Mutating a nanobody against a mycobacterial methyltransferase

The site on this methyltransferase from Mycobacteriaceae poses a mixed chemical problem. Aromatic and aliphatic side chains lie between an arginine-rich N-terminal segment and a cluster of aspartates, so a binder has to cover a greasy surface while accommodating charges of both signs. The binder here is a 123-residue nanobody, and a script picks the mutations, applying each set to the best design so far, the working design. All structures and outcomes are computed, and statements about binding reflect the quality of a predicted interface, untested by experiment.

Target sequence: MFRSRRHHILIEAGTYKGETTAFFAQHAEHVYSVELHQELFAAAEKRFAAQSNVTLIHGDSLIEIPKLVANCQGDPPLVFLDGHFSGMGTAEGIEMEPAESTLRKLTDVAPPGTTIVIDDLRLFGSGLAGFPQLDTITAAARTAFPRAVIRTGLDSIVIEVASEG

Starting nanobody: QVQLVESGGGLAKPGGSLRLSCVATGTITGVILMGWYRQAPGKDRELVAEIFLGLPWLYADSVKGRFTISRDDAKNAVYLQMSDLKSEDTAVYYCNIIDREHTEEEEDAPNYWGQGTRVTVSS

Modelled complex:
């Protein structure tokens, strides 16, 4: 019997077709999912119309995710960042991929107890042009959250945000 | 195509400890959920502990604080460290893995189960 979850709120960067969103909705009390692309967003709205624990947001994840996290004071969320998700940073040479930009934006708003998952890390160390090395994203996480517990798995980084104290 | 092999079960005394292991073989593209379930004689199978998105996510209330779920991605393994064992923990324990590539709403995710490993706790 399920009595408690590690997080009640899950925030997803990139709804896409909604398959992962639907799966997340089975494992959290509420899921917020952000989709930049209008046609994907409209389709996802139809898909989840009857699903009361899913909130879809049409917008840029680099802007919307920090807002959502800021509203989770007292109930720290899990933030899921796909390594391929789109954002304003992906169009600029300054930001090699949006996960690093999102980490920097979350520094000021993520409450202690927030978990940040960065998925699809195999692309970061693949040698493909424009993808930073794993050490770069790990260093960004340590800079953004100096006291966080950071774990790396085969294909993901998990950042457990701690108190600043 | 994926096979799960549990091990580490056996006989324990109340207050004792056991460590269950589950090793996956075959091709796994992206594990989204790993878990341990148990089934006591005459009862329904129940969730014991779950790793979701690589995190210890959920524990049954009956085991919270006594059991710890963990994983080793290099070995494709998931573990259940069981401490302070009680007679009511007696059951067959099953490992479960769900692969990410299965998120189609009309098709069930590939849902792999092990054969089970028996845990008996008796004084």
């Amino acid at each position: 019997m399920f009595r408690s979850r590690r997080h009640h709120i899950l925030i997803e960067a990139g709804t896409y077709k909604g398959e992962t969103t639907a799966f997340f909705a089975q494992h959290a009390e509420h899921v917020y999912s952000v989709e930049l692309h209008q046609e994907l967003f409209a389709a996802a709205e139809k898909r989840f119309a009857a699903q009361s624990n899913v909130t879809l947001i049409h917008g840029d994840s680099l802007i919307e995710i920090p807002k959502l996290v800021a509203n989770c004071q007292g109930d720290p969320p899990l933030v899921f960042l796909d390594g391929h998700f789109s954002g304003m940073g992906t169009a600029e040479g300054i930001e090699m991929e949006p996960a690093e930009s999102t980490l920097r934006k979350l520094t000021d708003v993520a409450p202690p107890g927030t978990t940040i998952v960065i998925d699809d890390l195999r692309l970061f160390g693949s040698g493909l042009a424009g993808f930073p090395q794993l050490d770069t994203i790990t260093a960004a996480a340590r800079t953004a959250f100096p006291r966080a517990v950071i774990r790396t798995g085969l294909d993901s980084i998990v950042i457990e945000v701690a108190s600043e104290g | 195509q994926v096979q799960l092999v549990e091990s580490g079960g056996g006989l324990a005394k109340p207050g004792g400890s056991l460590r269950l292991s589950c090793v996956a073989t075959g091709t796994i593209t992206g594990v989204i959920l790993m878990g341990w379930y148990r089934q006591a004689p005459g009862k329904d199978r129940e969730l014991v502990a779950e790793i979701f998105l690589g995190l210890p996510w959920l524990y049954a209330d009956s085991v919270k604080g006594r059991f710890t779920i963990s994983r080793d991605d290099a070995k494709n393994a998931v573990y259940l460290q069981m401490s302070d064992l009680k007679s009511e923990d007696t059951a067959v324990y099953y490992c479960n893995i769900i692969d990410r590539e299965h998120t189609e709403e009309e098709e069930d995710a590939p849902n792999y189960w092990g054969q089970g490993t028996r845990v008996t706790v008796s004084s």

Residues are numbered sequentially along each chain, not by an antibody scheme.

The first variant is P56I/L58V/I98L. In the nanobody's CDR2, Pro56 makes a backbone hydrogen bond to the target's Arg6 and Leu58 lies against its Ser4 and Arg5, while Ile98 in CDR3 touches its Phe23. Predicted binding is weaker, and the starting design stays. The variant cannot be placed reliably on the target, so there are no contacts to explain the loss.

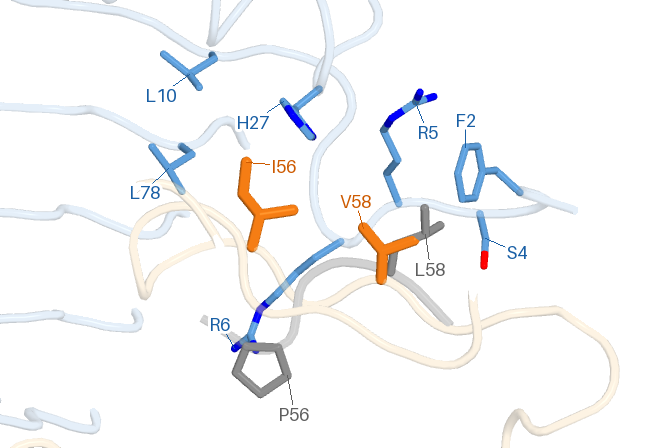
P56I and L58V are laid onto the earlier pose near target Ser4, Arg5 and Arg6, with old side chains gray, new ones orange and target residues blue. Here and below, any dashes link polar atoms that lie close in one sampled model; the discussion ignores those that don't recur across predictions.

In I32D/L53D/E105Y, the outgoing Ile32 of CDR1 touches target Phe23, Leu53 of CDR2 sits against target Phe24, Leu78 and Phe80, and Glu105 of CDR3 has no consistent partner. This variant comes out behind in the prediction, again without a dependable pose. Burying carboxylates on a hydrophobic patch means stripping their water, a plausible cause.

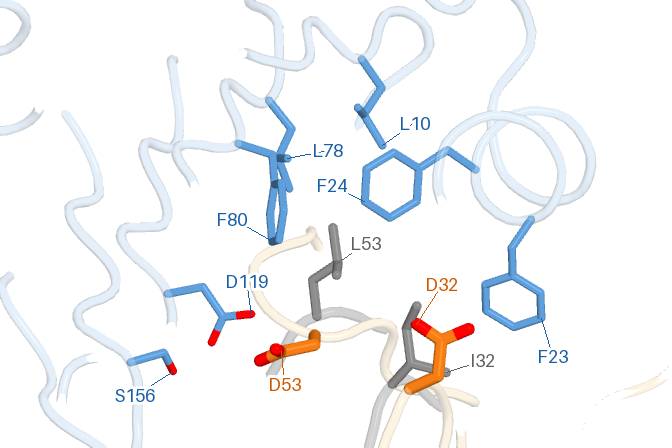
L53D and I32D are laid onto the earlier pose beside target Phe23, Phe24, Leu78 and Phe80.

F52M/W57E/R100A replaces three well-connected residues. Phe52 in CDR2 contacts target Leu10, Phe23, Phe24 and His27. Trp57 pairs its backbone with target Arg6, rests against Arg6, His7 and Leu78, and hydrogen bonds to the His27 backbone. Arg100 in CDR3 forms salt bridges with target Asp119 and Asp120. The combination is predicted to be damaging and is dropped. No trustworthy pose emerges, and any of these losses could be responsible.

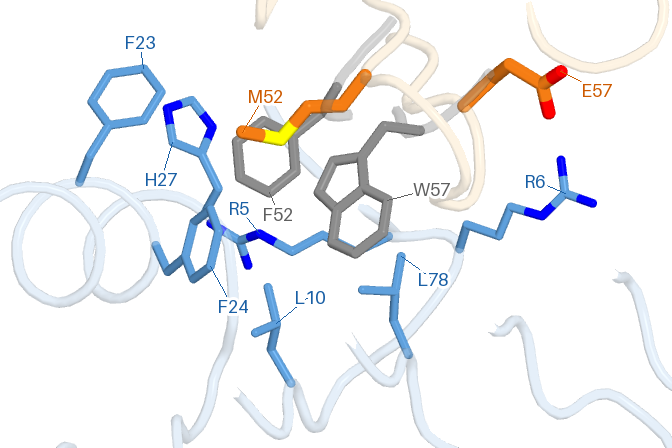
W57E and F52M are laid onto the earlier pose near target Arg6, Phe23, Phe24, His27 and Leu78.

I32F/E107R/A109F changes Ile32, which touches only target Phe23, and two CDR3 residues that make no lasting contact. Predicted affinity is much higher, and this becomes the working design. Phe32 reaches target Thr20, Phe23 and Phe80, Phe109 lies against target Glu19 and Phe23, and Arg107 forms a salt bridge with target Asp82. The rings probably cover exposed hydrophobic surface while the charge reversal suits the acidic surroundings, though their shares cannot be separated.

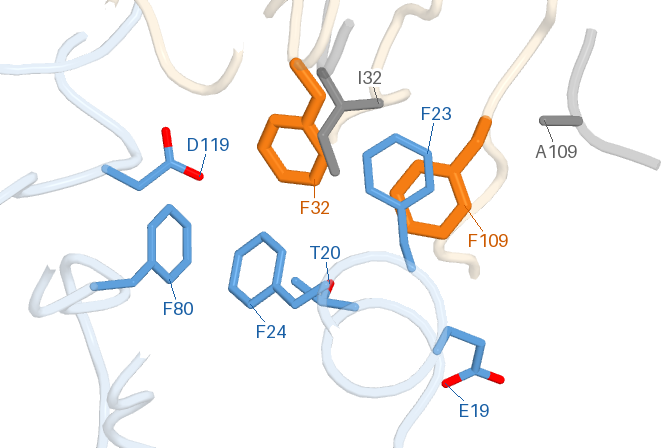
I32F and A109F are shown with target Glu19, Thr20, Phe23 and Phe80.

Next comes L58S/Y59W/H102D. Leu58 lies along target Arg3, Ser4 and Arg5, its neighbor Tyr59 grazes Arg3, and His102 in CDR3 hydrogen bonds to target Arg122 and Asp155. The modelled interface improves, and all three mutations are carried forward. Ser58 retains only Arg5, but Trp59 pairs backbone to backbone with Ser4, and the nanobody's framework residues Leu47 and Asp61 pick up Arg3. Asp102 makes a salt bridge with Arg122, despite sitting near target Asp120. Closer pairing with the N-terminal strand and the new ion pair may both contribute.

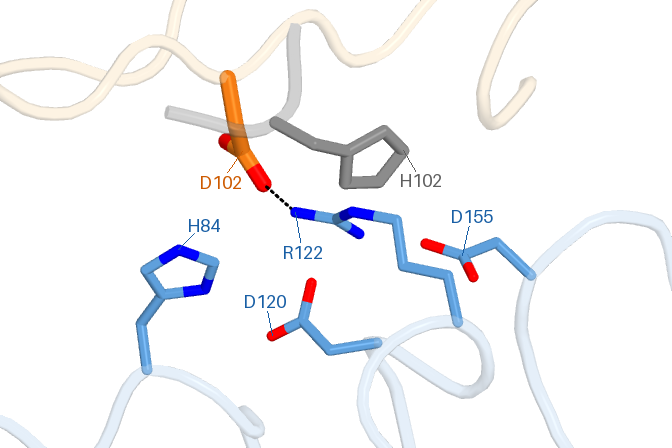
H102D is shown among target Asp120, Arg122 and Asp155.

T29D/R100K/F109Y involves Thr29 in CDR1, at the fringe of target Leu154 and Asp155; Arg100, now paired with target Asp119, Asp120 and Asp155; and Phe109, against target Glu19, Thr20 and Phe23. Predicted affinity is lower, so the working design stands. Lys100 keeps the salt bridges and Tyr109 adds a hydrogen bond to Thr20, but Tyr109 and the Arg107 backbone no longer engage Glu19. That loss, or Asp29 sitting near the like-charged Asp155, may be the cost.

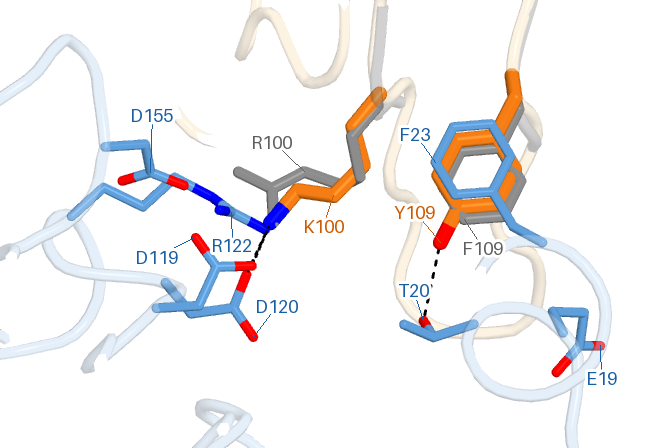
R100K and F109Y are shown with target Thr20, Phe23, Asp119, Asp120 and Asp155.

In F52L/E105D, both side chains shrink. Phe52 touches target Phe23, Phe24 and His27, and Glu105 now has a backbone hydrogen bond to target Lys17. The pair comes out ahead in the prediction and joins the working design. Leu52 keeps only Phe23 and Asp105 preserves the Lys17 bond, while the nanobody's Leu33 gains Phe23 and its Leu53 gains target Val117. Perhaps the smaller residue at 52 lets its neighbors settle closer.

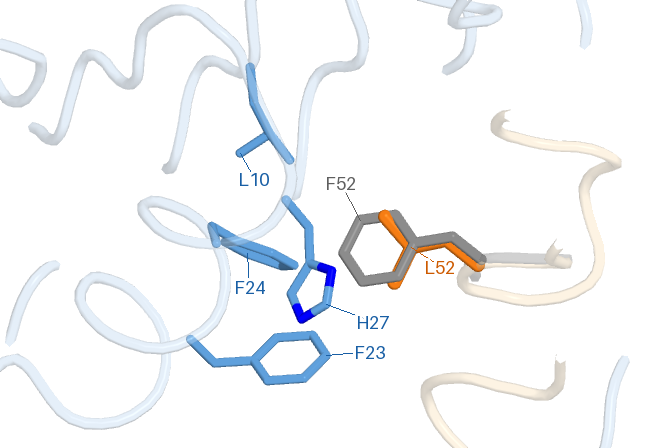
F52L is shown beside target Phe23, Phe24 and His27.

F32Y/P56L adds a hydroxyl to the ring that sits against target Phe23, Phe24 and Phe80, and replaces the proline whose backbone bonds to target Arg6. Predicted binding is much weaker, and neither mutation is kept. Tyr32 gains a hydrogen bond to target Asp119, and Leu56 touches Arg6, His7 and Leu78 without the backbone bond. Meanwhile Leu33 loses Phe23 and His27, and Leu53 loses Val117, suggesting that the new contacts disturb the surrounding fit.

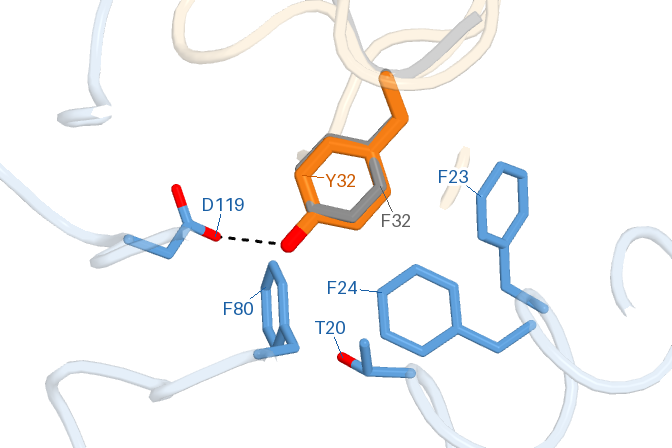
F32Y is shown with target Phe23, Phe24, Phe80 and Asp119.

With L53E/G54P/D105S, the starting points are Leu53 against target Phe24, Phe80 and Val117, Gly54 just brushing target Arg151, and Asp105 bonded through its backbone to target Lys17. The modelled interface deteriorates sharply, and the variant is set aside. Glu53 leaves the hydrophobic patch to hydrogen bond with target Ser156, Pro54 meets target Gly153 and Val158, and Ser105 keeps the Lys17 bond. The nanobody's Leu33, Leu47 and Leu52 all lose contacts. Charge at 53 and a stiffened turn at 54 are both suspects.

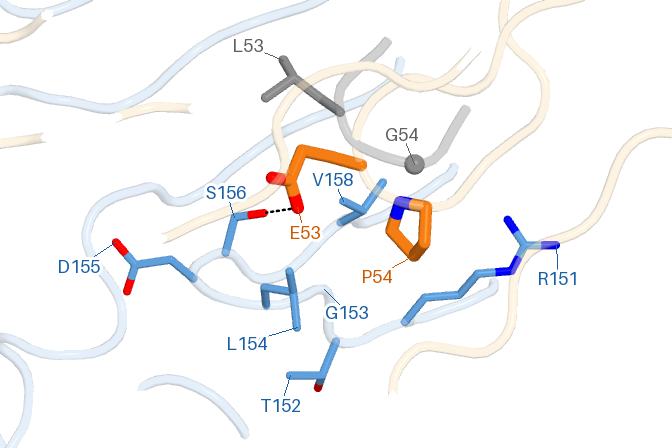
L53E and G54P are shown near target Arg151, Gly153, Ser156 and Val158.

F32L/G54A/F109H alters Phe32 on the target's phenylalanine cluster, Gly54 near target Arg151, and Phe109 against target Thr20 and Phe23. It falls far behind in the prediction and is not retained. Leu32 reaches only Phe23, His109 merely skims Glu19 and Thr20, and Ala54 adds little. Asp105 trades its backbone bond for a salt bridge with Lys17, while Pro56 loses its bond to Arg6. Reduced hydrophobic coverage is a likely reason.

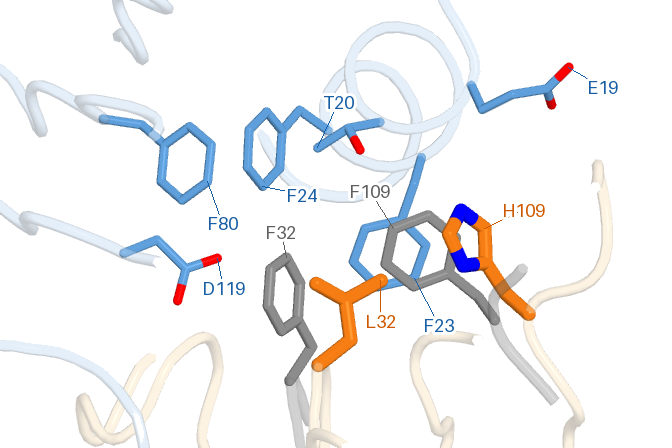
F32L and F109H are shown with target Glu19, Thr20, Phe23, Phe24 and Phe80.

In L55M/R107W, Leu55 of CDR2 starts against target Arg6, Thr115, Val158 and Glu160. Arg107 by now engages target Glu19 and Thr20 and forms salt bridges with Asp119 and Asp120. Predicted affinity is lower, leaving the working design unchanged. Met55 exchanges Glu160 for Leu78, and Trp107 moves to target Asp82 and His84. Losing the Glu19 contact may matter, as may the disappearance of Pro56's bond to Arg6.

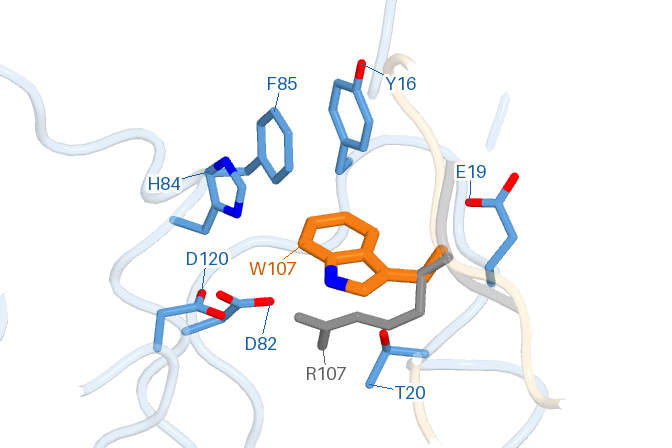
R107W is shown among target Glu19, Thr20, Asp82, His84 and Asp120.

L55Y/D105W/F109Y places large aromatics where Leu55 touches target Arg6, Thr115, Val158 and Glu160, Asp105 bonds to target Lys17, and Phe109 meets target Thr20 and Phe23. The set is predicted to be severely damaging and is discarded. Tyr55 loses Thr115 and Val158, Trp105 only brushes Tyr16 and Lys17, and Pro56 again lets go of Arg6. Tyr109 hydrogen bonds to Thr20 as before. The ring at 55 may be too bulky for the space leucine fills.

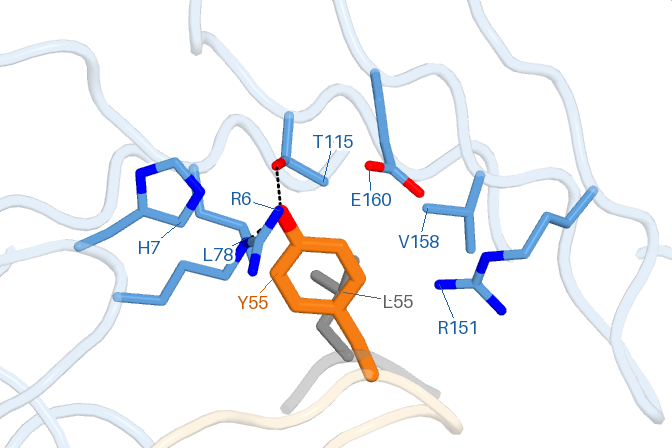
L55Y is shown with target Arg6, Thr115, Val158 and Glu160.

F32W/D105L/R107V enlarges the ring on target Phe23, Phe24 and Phe80, and replaces Asp105 at target Lys17 and Arg107 at target Glu19, Thr20, Asp119 and Asp120. The combination is predicted to be tolerated, with essentially no change, and the working design stays. Trp32 keeps the phenylalanines and adds Thr20, Leu105 preserves the backbone bond, and Val107 still touches Glu19. Either Arg107's salt bridges contribute less than they appear to, or the other mutations compensate.

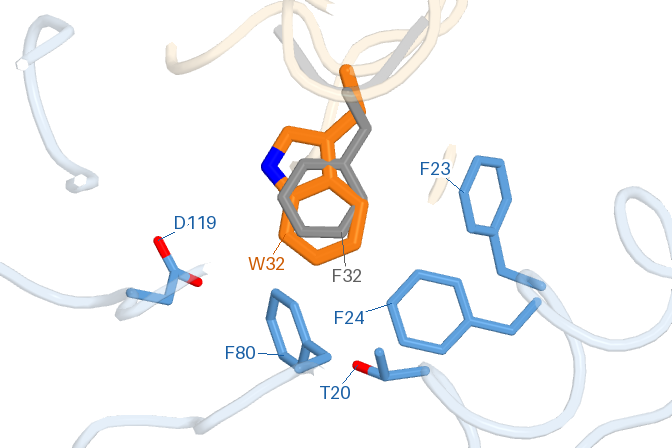
F32W is shown with target Thr20, Phe23, Phe24 and Phe80.

G54P/F109H replaces the glycine near target Arg151 and the phenylalanine against target Thr20 and Phe23. Predicted binding is far weaker, and the pair is dropped. With no reliable pose, contacts offer no explanation, although each mutation has already appeared in a variant that fared very poorly.

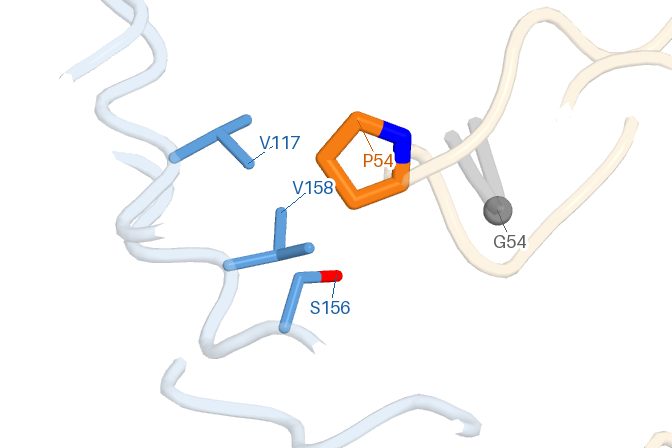
G54P is laid onto the earlier pose near target Val117, Ser156 and Val158.

P56I/I98T/R107E changes Pro56 at target Arg6, Ile98 at target Phe23, and Arg107, paired with target Asp119 and Asp120. The modelled interface deteriorates greatly, so nothing is carried forward. The nanobody shifts, with Ile56 now against target Thr115 and Val158, and Leu33, Leu47 and Leu52 losing contacts. Thr98 still touches Phe23, and Glu107 hydrogen bonds to Thr20 but sits close to Asp120. That repulsion and an altered CDR2 shape could each drive the movement.

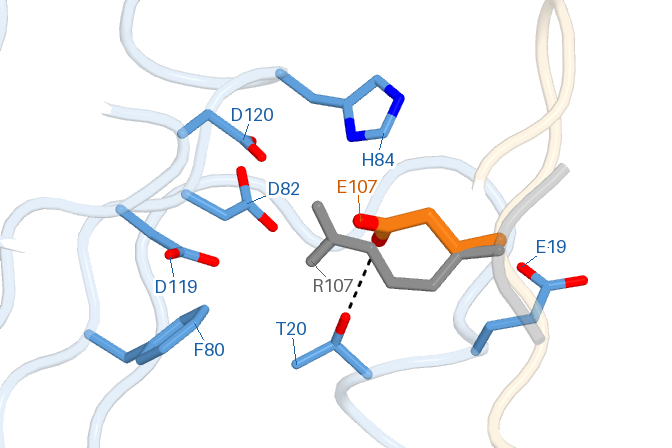
R107E is shown among target Glu19, Thr20, Asp119 and Asp120.

In F32E/L53I/R107K, the outgoing Phe32 and Leu53 share target Phe24 and Phe80, and Arg107 spans from target Glu19 to Asp120. Predicted affinity is much lower, and the variant is not kept. Glu32 finds no stable partner, Ile53 touches Val117 and Val158 instead of the phenylalanines, and Lys107 scarcely reaches Glu19. The nanobody's Leu55, Pro56 and Trp57 also lose contacts with Arg6. Uncovering the aromatic cluster probably accounts for much of this.

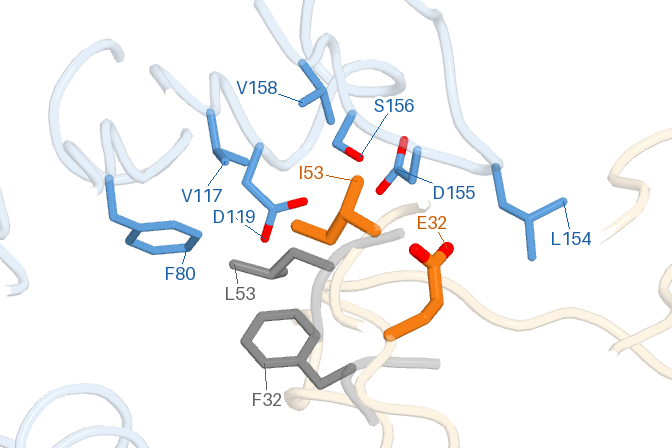
L53I and F32E are shown near target Phe80, Val117, Asp119 and Val158.

The best design overall carries I32F/F52L/L58S/Y59W/H102D/E105D/E107R/A109F. Its interface is modelled with confidence, and its predicted binding is far stronger than that of the start.

Final nanobody: QVQLVESGGGLAKPGGSLRLSCVATGTITGVFLMGWYRQAPGKDRELVAEILLGLPWSWADSVKGRFTISRDDAKNAVYLQMSDLKSEDTAVYYCNIIDREDTEDERDFPNYWGQGTRVTVSS

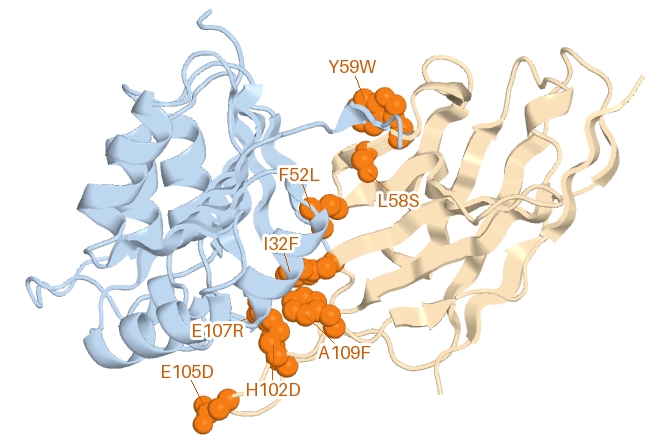
The whole final complex shows the target in pale blue and the nanobody in pale orange, with side chains that differ from the start as orange spheres.

Mutations always came in groups, so preferences at single positions are inferences. The predictions favor hydrophobic cover over target Phe23, Phe24 and Phe80: phenylalanine or possibly tryptophan at nanobody position 32, leucine at 52 and 53, and phenylalanine at 109, supported by Leu33 and Ile98. Along the target's N-terminal strand they favor backbone pairing by Trp57 and Trp59, with Gly54, Leu55 and Pro56 left intact. Around target Asp119, Asp120, Asp155 and Arg122 they favor complementary charge from the nanobody's Arg100, Asp102 and Arg107, although valine at 107 is tolerated alongside Trp32 and Leu105. Position 105 seems to work mainly through its backbone.

The predictions argue against acids at 32, 53 or 107, tyrosine or histidine at 109, and substitutions at 54 to 56. In these models, an added hydrogen bond is a poor trade when hydrophobic fit or backbone pairing is lost.